# An antibody Fv against a Lachnospiraceae poly(A) polymerase, edit by edit

Let's begin with the surface this antibody covered: a largely hydrophobic helical stretch, bordered by strands and loops. It belonged to a poly(A) polymerase from Lachnospiraceae, and our sequence may represent just one domain of that protein.

Here is the target: MKLKKNINVQAFLETVKKCDGNVYFKTIEGDQLNLKSLLSQYILVSIIENRELIRNGIIEYSMEADAPMLAQFLE

And here is the starting Fv: VH: QVQLQQSGPRLVRPSQTLSLTCAISGDSISSDNVIWSWIRQSPSRGLEWLGRTFAKMPGANDYAVSVKSRITVNPDTSRNQFTLQLNSVTPEDTALYYCARLYVEDTFGGLPYYDYWGQGTLVTVSS VL: QSALTQPASVSGSPGQSITISCTGTSSDVRYIEHINWYQQHPDKAPKVLLYEVSKRASGVSSRFSGSKSGNTASLTISGLQAEDQADYHCSSIPLSLPEVFGGGTKLTVL

This is the structural model for those sequences.
């Protein structure tokens, strides 16, 4: 799953905090950020304006029950 | 243990590019629980954060609005260092420049703080 | 002007307690939610004293304590000693807002 274009990053990260499971941003090169981690949220905010990096990355979540809340941000 | 060693010119002419290097020993620039920053200090403005980078994710940079159009912070993993480039400097960019490590003890529950700083480089912008 | 305001100077006598304040200049409490404190002696780089409002960094004396109430964070130094004479800076690194430092407070021990 990929992030939609032009999402409200603050609203997305607030939604991630409410998730019961983990939510990952993964790069094409194999690095991953667990977005439940506050340090990873700072890193995501630092890269959100880099459209190539964001476009090529994917969002994964560990718990299916979290999917309805996350769906509004994913394409 | 962890040491940040700064280098670079101390005198830069107006309109030129200020370039500084921060070499890291006792840690890897690619460590998962750290972010690397440049901060400057002047009598009139105090401490002022300029920008930060995360070496494991190329292009993971964030910059202060006041310098965003002129600044670049680049990690160099092969040399275990990172650089500051500030273009088109004016006398108002005269300051004591620091590099610093933004650290989180517990990546899932902790909040960040600057635990190691470079020695500082006084840069004068003058004709 | 910074989003965090500190008094320019504070003074005290050896053995006394003093408090240095750090107040947000905006009603946005995210700036003050998680405050770090740094000590800086002349000609030296800053050194972290406290993080997350009240947690002491490794090796920092228990004479240094921190608290927060409303839109103000406070650094309290008890049992003042001559070596406490330094500049003290508060800072905040809120998510989705710029990193900010207060203007700094010069502590004089008389």
């Amino acid at each position: 799953m990929k992030l939609k274009k032009n999402i409200n990053v603050q609203a997305f990260l607030e939604t991630v905090k409410k998730c019961d499971g983990n939510v990952y941003f993964k790069t094409i090169e194999g690095d991953q950020l667990n977005l439940k981690s506050l340090l990873s949220q700072y890193i995501l905010v630092s890269i959100i304006e880099n459209r190539e990096l964001i476009r090529n990355g994917i969002i994964e979540y560990s718990m299916e029950a979290d999917a309805p809340m996350l769906a509004q941000f994913l394409e | 243990q962890v040491q940040l060693q700064q280098s670079g010119p101390r005198l830069v002419r107006p309109s030129q590019t200020l370039s500084l290097t921060c070499a890291i020993s006792g840690d890897s620039i690619s460590s998962d629980n750290v972010i690397w920053s440049w901060i400057r200090q002047s009598p009139s403005r105090g401490l002022e954060w300029l920008g930060r980078t995360f070496a494991k994710m190329p292009g993971a940079n964030d910059y202060a609005v006041s310098v965003k159009s002129r600044i670049t912070v680049n990690p160099d993993t092969s040399r275990n260092q990172f650089t500051l480039q500030l273009n088109s400097v004016t006398p108002e960019d005269t300051a004591l420049y620091y590099c610093a490590r933004l650290y989180v003890e517990d990546t899932f529950g902790g909040l960040p703080y600057y635990d190691y700083w470079g020695q500082g480089t006084l840069v004068t912008v003058s004709s | 002007q910074s989003a965090l305001t500190q008094p320019a100077s504070v003074s005290g006598s050896p053995g006394q307690s003093i408090t240095i304040s750090c107040t947000g200049t905006s009603s946005d409490v995210r700036y003050i939610e998680h405050i770090n404190w740094y000590q800086q002696h002349p000609d030296k780089a800053p050194k972290v004293l406290l993080y997350e409002v009240s947690k002491r960094a490794s090796g920092v004396s228990s004479r240094f304590s921190g608290s927060k109430s409303g839109n103000t964070a406070s650094l309290t130094i008890s049992g003042l000693q001559a070596e406490d004479q330094a500049d003290y800076h508060c800072s905040s690194i809120p998510l989705s807002l710029p990193e900010v430092f207060g203007g700094g407070t010069k502590l004089t021990v008389l």

Every structure and every effect on binding was predicted by computer, and none was measured. Binder residues are labelled VH or VL and numbered sequentially along each chain, without an antibody numbering scheme.

At the start, the third VH loop lay over target N34, S37, L38, L39 and Y42. The first VH loop met target L39 and I43, while the second reached from I43 toward the strands. The third VL loop rested against target Q41, Y42 and V45. Each mutant was built on the best design so far, the current lead, and compared with it.

## VH N61L

We start in CDR-H2, where VH N61, which only grazed target S46, became leucine. The mutant scored about level with the starting design and was set aside. Leucine grazed the same serine, suggesting that polarity mattered little at this peripheral position.

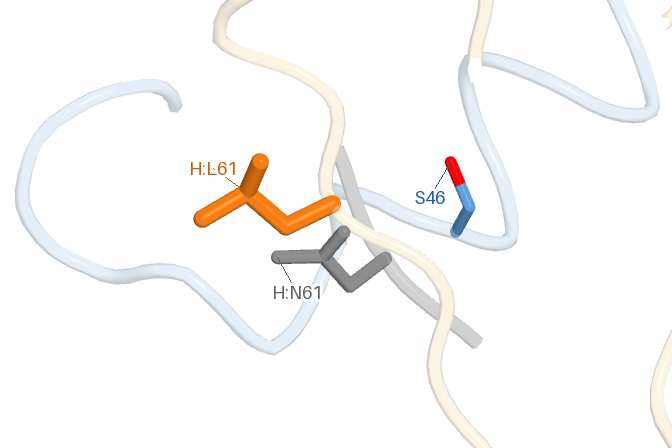
VH N61L beside target S46, with the old side chain in gray, the new one in orange and the target in blue. Each close-up shows one of several predicted models, with close polar atoms joined by dashes; a bond that most other predictions lack is treated as absent in the text.

## VH F108I

In CDR-H3, isoleucine replaced VH F108, whose ring lay against target N34 and S37. Predicted binding was essentially unchanged, so phenylalanine stayed. Isoleucine met target K36 instead, and VH R52 gained a hydrogen bond to target S46. Apparently one set of contacts made up for another.

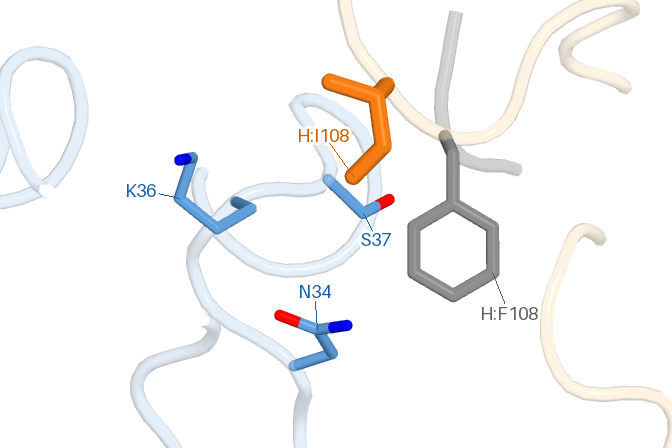
VH F108I with target N34, K36 and S37.

## VH L111S

Further along that loop, VH L111 leaned on target L38 and was changed to serine. This edit was predicted to boost binding, and the mutant became the current lead. Serine hardly reached L38, but VH V104 now did. VH F54 also met target Y42 and VL R30 met target Q10, while VH I35 left target I43. Removing bulk may have let the surrounding loops settle.

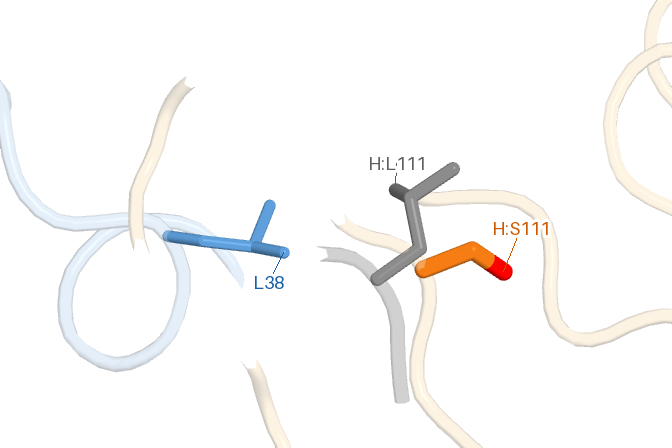
VH L111S near target L38, with the old binder laid onto the new pose.

## VL L95S

In CDR-L3, VL L95 sat among target L13, Q41, Y42 and V45, and it too became serine. The mutant scored far below the current lead. No reliable bound structure emerged, but a small polar side chain was probably a poor cover for this largely hydrophobic patch.

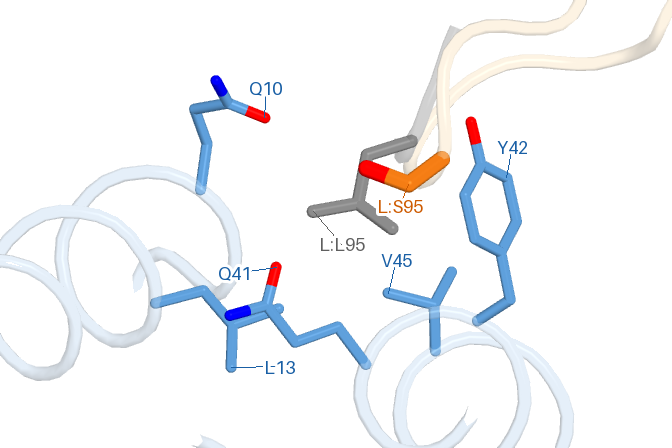
VL L95S laid onto the earlier design's pose, with target Q10, L13, Q41, Y42 and V45.

## VH S111G and VL R30S

VH S111, skimming target L38, became glycine, while VL R30, a CDR-L1 residue resting on target Q10, became serine. The double mutant was predicted to bind more tightly, and both edits were carried forward. Glycine still skimmed L38, the new serine made no lasting contact, and VH D106 came up against L38. Extra room or flexibility in CDR-H3 may have helped, though neither edit could be credited alone.

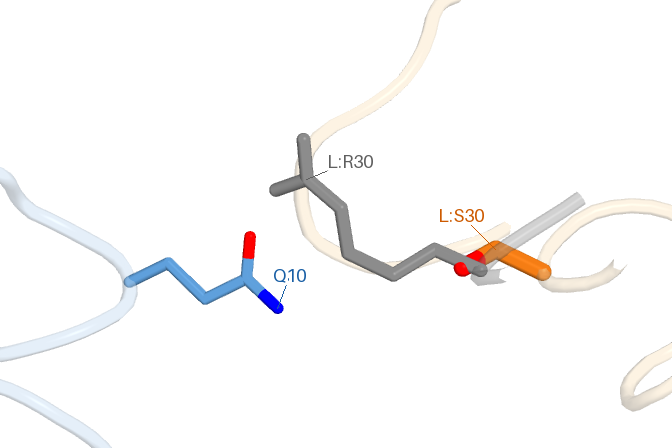
VL R30S beside target Q10.

## VH A60N

Back in CDR-H2, asparagine replaced VH A60, which lightly brushed target I43, S46 and I47. This was predicted to diminish binding sharply. Asparagine contacted target I47 and hydrogen-bonded to N50, but VH F54 traded target L39 for S46, and VH M57 lost target L33. The new bond seemingly came at the expense of more valuable hydrophobic packing.

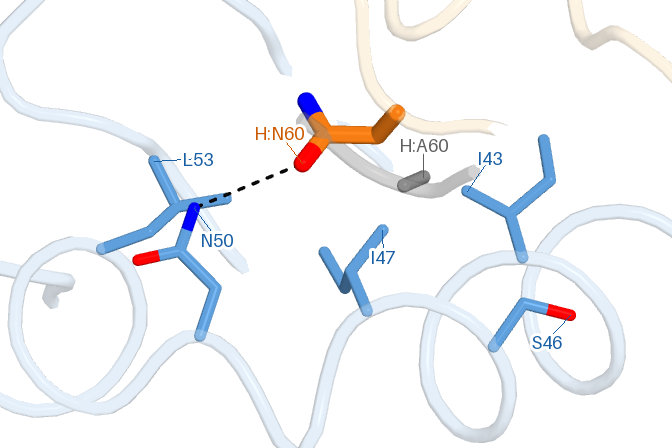
VH A60N among target I43, S46, I47, N50 and L53.

## VH E105Y

VH E105, in CDR-H3, had only marginal contact with target L38 and was exchanged for tyrosine. The mutant scored below the current lead. Tyrosine was just as marginal, so the contacts did not explain the drop.

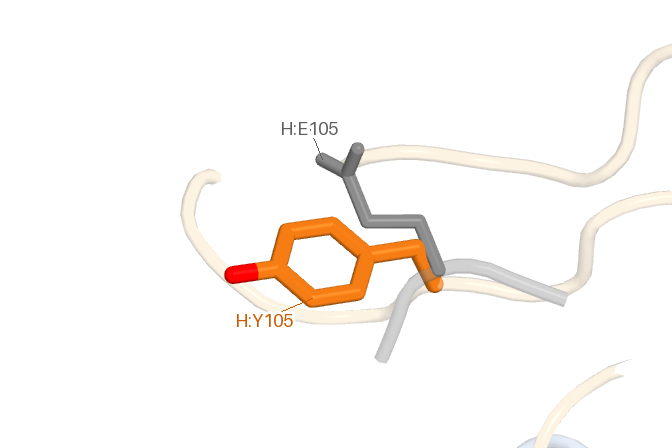
VH E105Y, with no target residue close enough to be drawn.

## VH V104Y

Next door, tyrosine replaced VH V104, which nestled against target L38 and L39. Predicted binding was far weaker, and valine stayed. The complex could not be modelled with confidence, so any reason is tentative, but the tyrosine hydroxyl may have lacked a partner beside those leucines.

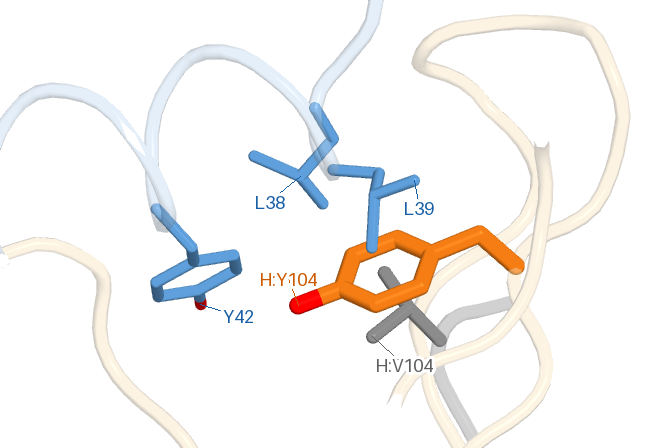
VH V104Y with target L38, L39 and Y42.

## VH V34G

In CDR-H1, VH V34, just within reach of target L39, became glycine. This mutant scored far below the current lead. Little changed locally, but VH D106 lost both its packing against target L38 and its hydrogen bond to that residue's backbone. Valine may have been supporting the shape of the binding loops.

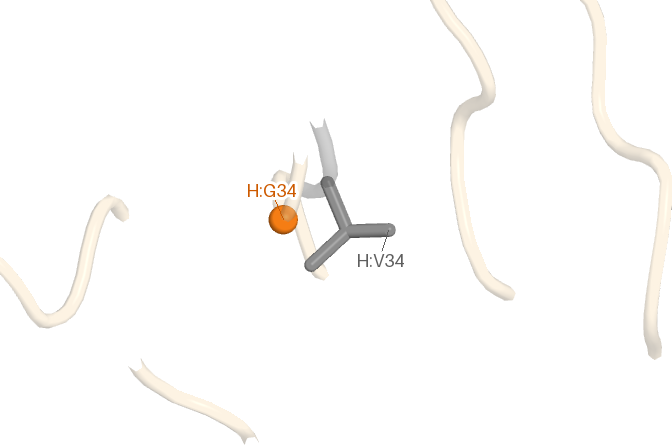
VH V34G, with no target residue near enough to show.

## VH D106S

VH D106 itself, touching target L38 and bonded to its backbone, was then shortened to serine. The edit was predicted to diminish binding. Serine kept no consistent hold on the target, probably because it lacked the reach of aspartate.

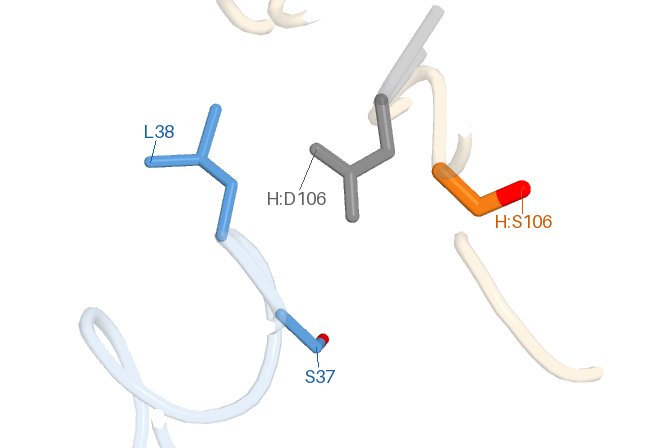
VH D106S beside target S37 and L38.

## VH G111A

Alanine added a methyl group at VH G111, on the fringe of target L38. The mutant was predicted to bind more weakly, so glycine remained. VH F108 picked up target K17, but VH D106 no longer packed against L38. Together with the leucine and serine variants, this suggested that the loop preferred minimal bulk here.

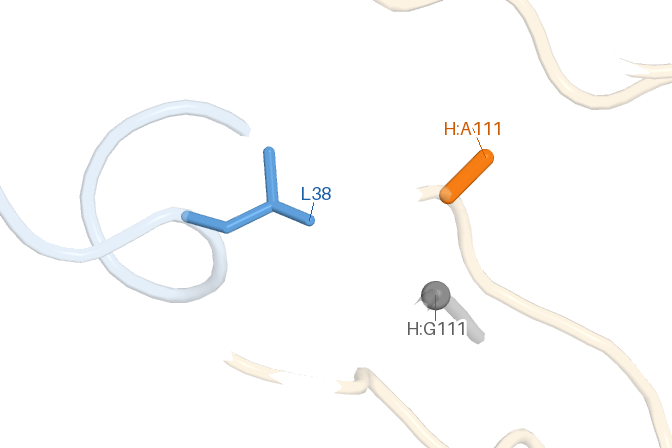
VH G111A near target L38.

## VH V104I

Returning to VH V104 and its partners, target L38 and L39, we come to isoleucine. It scored about the same as the current lead and was not kept. It touched the same two leucines, and its extra carbon apparently added little.

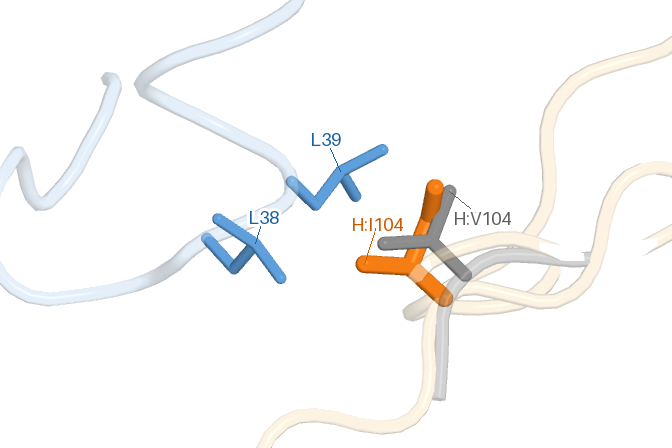
VH V104I with target L38 and L39.

## VL S96M

In CDR-L3, VL S96, hydrogen-bonded to target Q10, became methionine. Predicted to bind more tightly, this mutant took over as the current lead. Methionine lay across target V9, Q10 and V45. Elsewhere, VH F108 gained target K17, K36 and S37, while VH D106 let go of target L38. A flexible nonpolar side chain spanning two helices plausibly outweighed the lost hydrogen bonds.

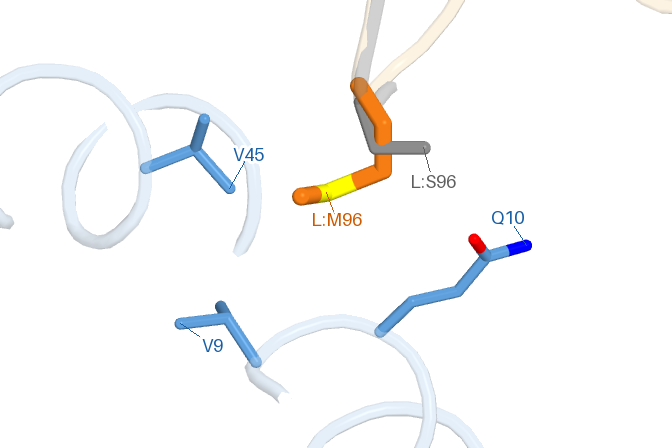
VL S96M with target V9, Q10 and V45.

## VH V104F

On that background, VH V104, still against target L38 and L39, became phenylalanine. The edit was predicted to boost binding and was carried forward. The ring kept both leucines and also reached target Y42, which isoleucine had not. Thus an aromatic ring could fit, pointing to the hydroxyl as tyrosine's likely problem, although tyrosine was tried before VL S96M.

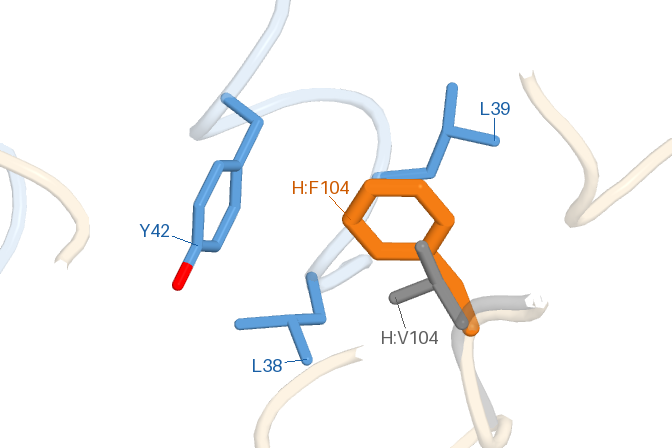
VH V104F with target L38, L39 and Y42.

## VH F54S and VH K56Y

Two CDR-H2 edits came together. VH F54, lying on target L39 and I43, became serine, and VH K56, glancing off target D31, became tyrosine. The pair scored far below the current lead and gave no trustworthy pose. Losing the ring over the hydrophobic helix was a plausible cause, but the tyrosine may have contributed too.

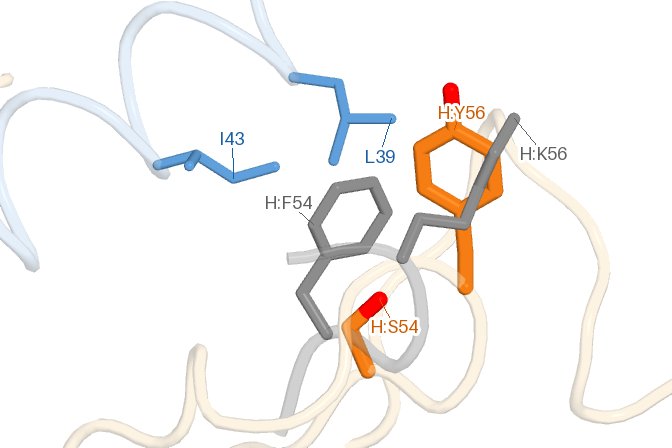
VH F54S and VH K56Y with target L39 and I43.

## VH G110A and VL P94E

VH G110 in CDR-H3 became alanine, and VL P94 in CDR-L3 became glutamate. They had made only faint contact with target L38 and Y42, respectively. The mutant was predicted to bind more weakly. Both contacts stayed faint, though VL I93 gained packing against Y42. Glycine and proline both influence backbone shape, so either edit could have disturbed its loop.

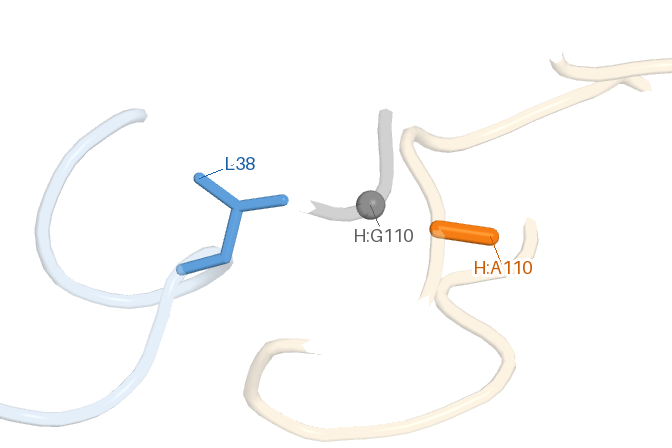
VH G110A near target L38.

## VH G59Y

In CDR-H2, tyrosine replaced VH G59, which scarcely reached target I47 and N50. The mutant scored above the current lead and succeeded it. Tyrosine lay against target E29 and L53 and hydrogen-bonded to D31. This mixed edge probably suited it by offering both a surface for the ring and a polar partner.

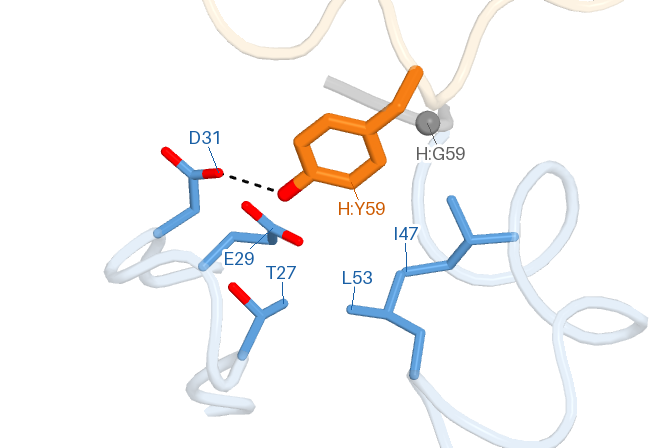
VH G59Y among target T27, E29, D31, I47 and L53.

## VL L95W

VL L95, contacting target Q41, Y42 and V45 and bonded through its own backbone to Y42, became tryptophan. The edit was predicted to diminish binding. Tryptophan kept that bond and reached target Q10 and L13, but it gave up Q41, and VL M96 lost Q10. The larger ring may have competed with its neighbour for space.

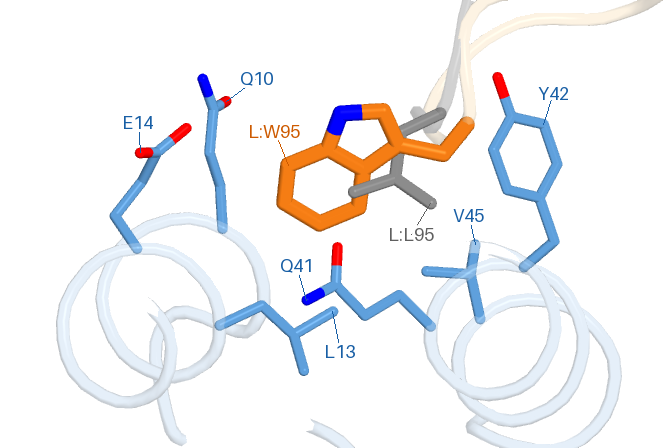
VL L95W with target Q10, L13, E14, Q41, Y42 and V45.

## The final design and what the predictions favored

The best design overall was the VH G59Y mutant, which also carried VH V104F, VH L111G, VL R30S and VL S96M. It scored far above the start, and its interface was modelled with confidence.

Here is its sequence: VH: QVQLQQSGPRLVRPSQTLSLTCAISGDSISSDNVIWSWIRQSPSRGLEWLGRTFAKMPYANDYAVSVKSRITVNPDTSRNQFTLQLNSVTPEDTALYYCARLYFEDTFGGGPYYDYWGQGTLVTVSS VL: QSALTQPASVSGSPGQSITISCTGTSSDVSYIEHINWYQQHPDKAPKVLLYEVSKRASGVSSRFSGSKSGNTASLTISGLQAEDQADYHCSSIPLMLPEVFGGGTKLTVL

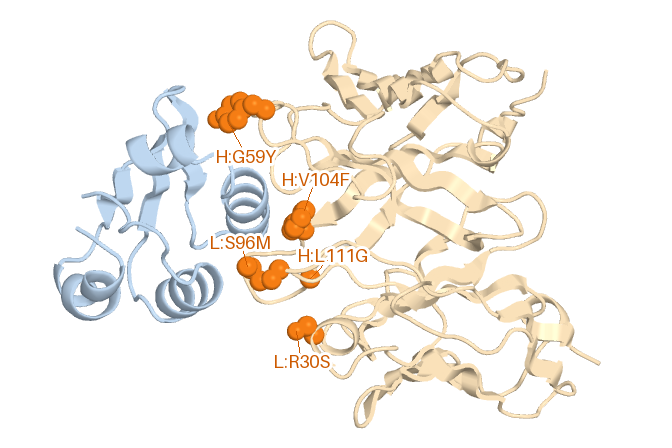
The whole final complex, with the target in pale blue, the binder in pale orange and the side chains that differ from the start as orange spheres.

So what did this target want? The predictions favored hydrophobic cover for its L38, L39, Y42, I43 and V45. Phenylalanines at VH 54 and 104 supplied much of it, alongside VH I35, M57 and P112. VL 95 did best as a medium-sized leucine, and its backbone and that of VL I93 hydrogen-bonded to target Y42.

Around that core, the predictions favored methionine at VL 96, reaching the neighbouring helix, and tyrosine at VH 59, where target D31 offered a hydrogen bond. VH 108 accepted either hydrophobic residue tried, while VH 111 did best as glycine.

They disfavored tyrosine at VH 104, serine or tryptophan at VL 95, and asparagine at VH 60, as well as the replacements tried for VH V34, E105 and D106 and the paired edits involving VH F54 and VH G110. Overall, they favored new contacts that left the hydrophobic core intact, and caution even with residues that hardly met the target.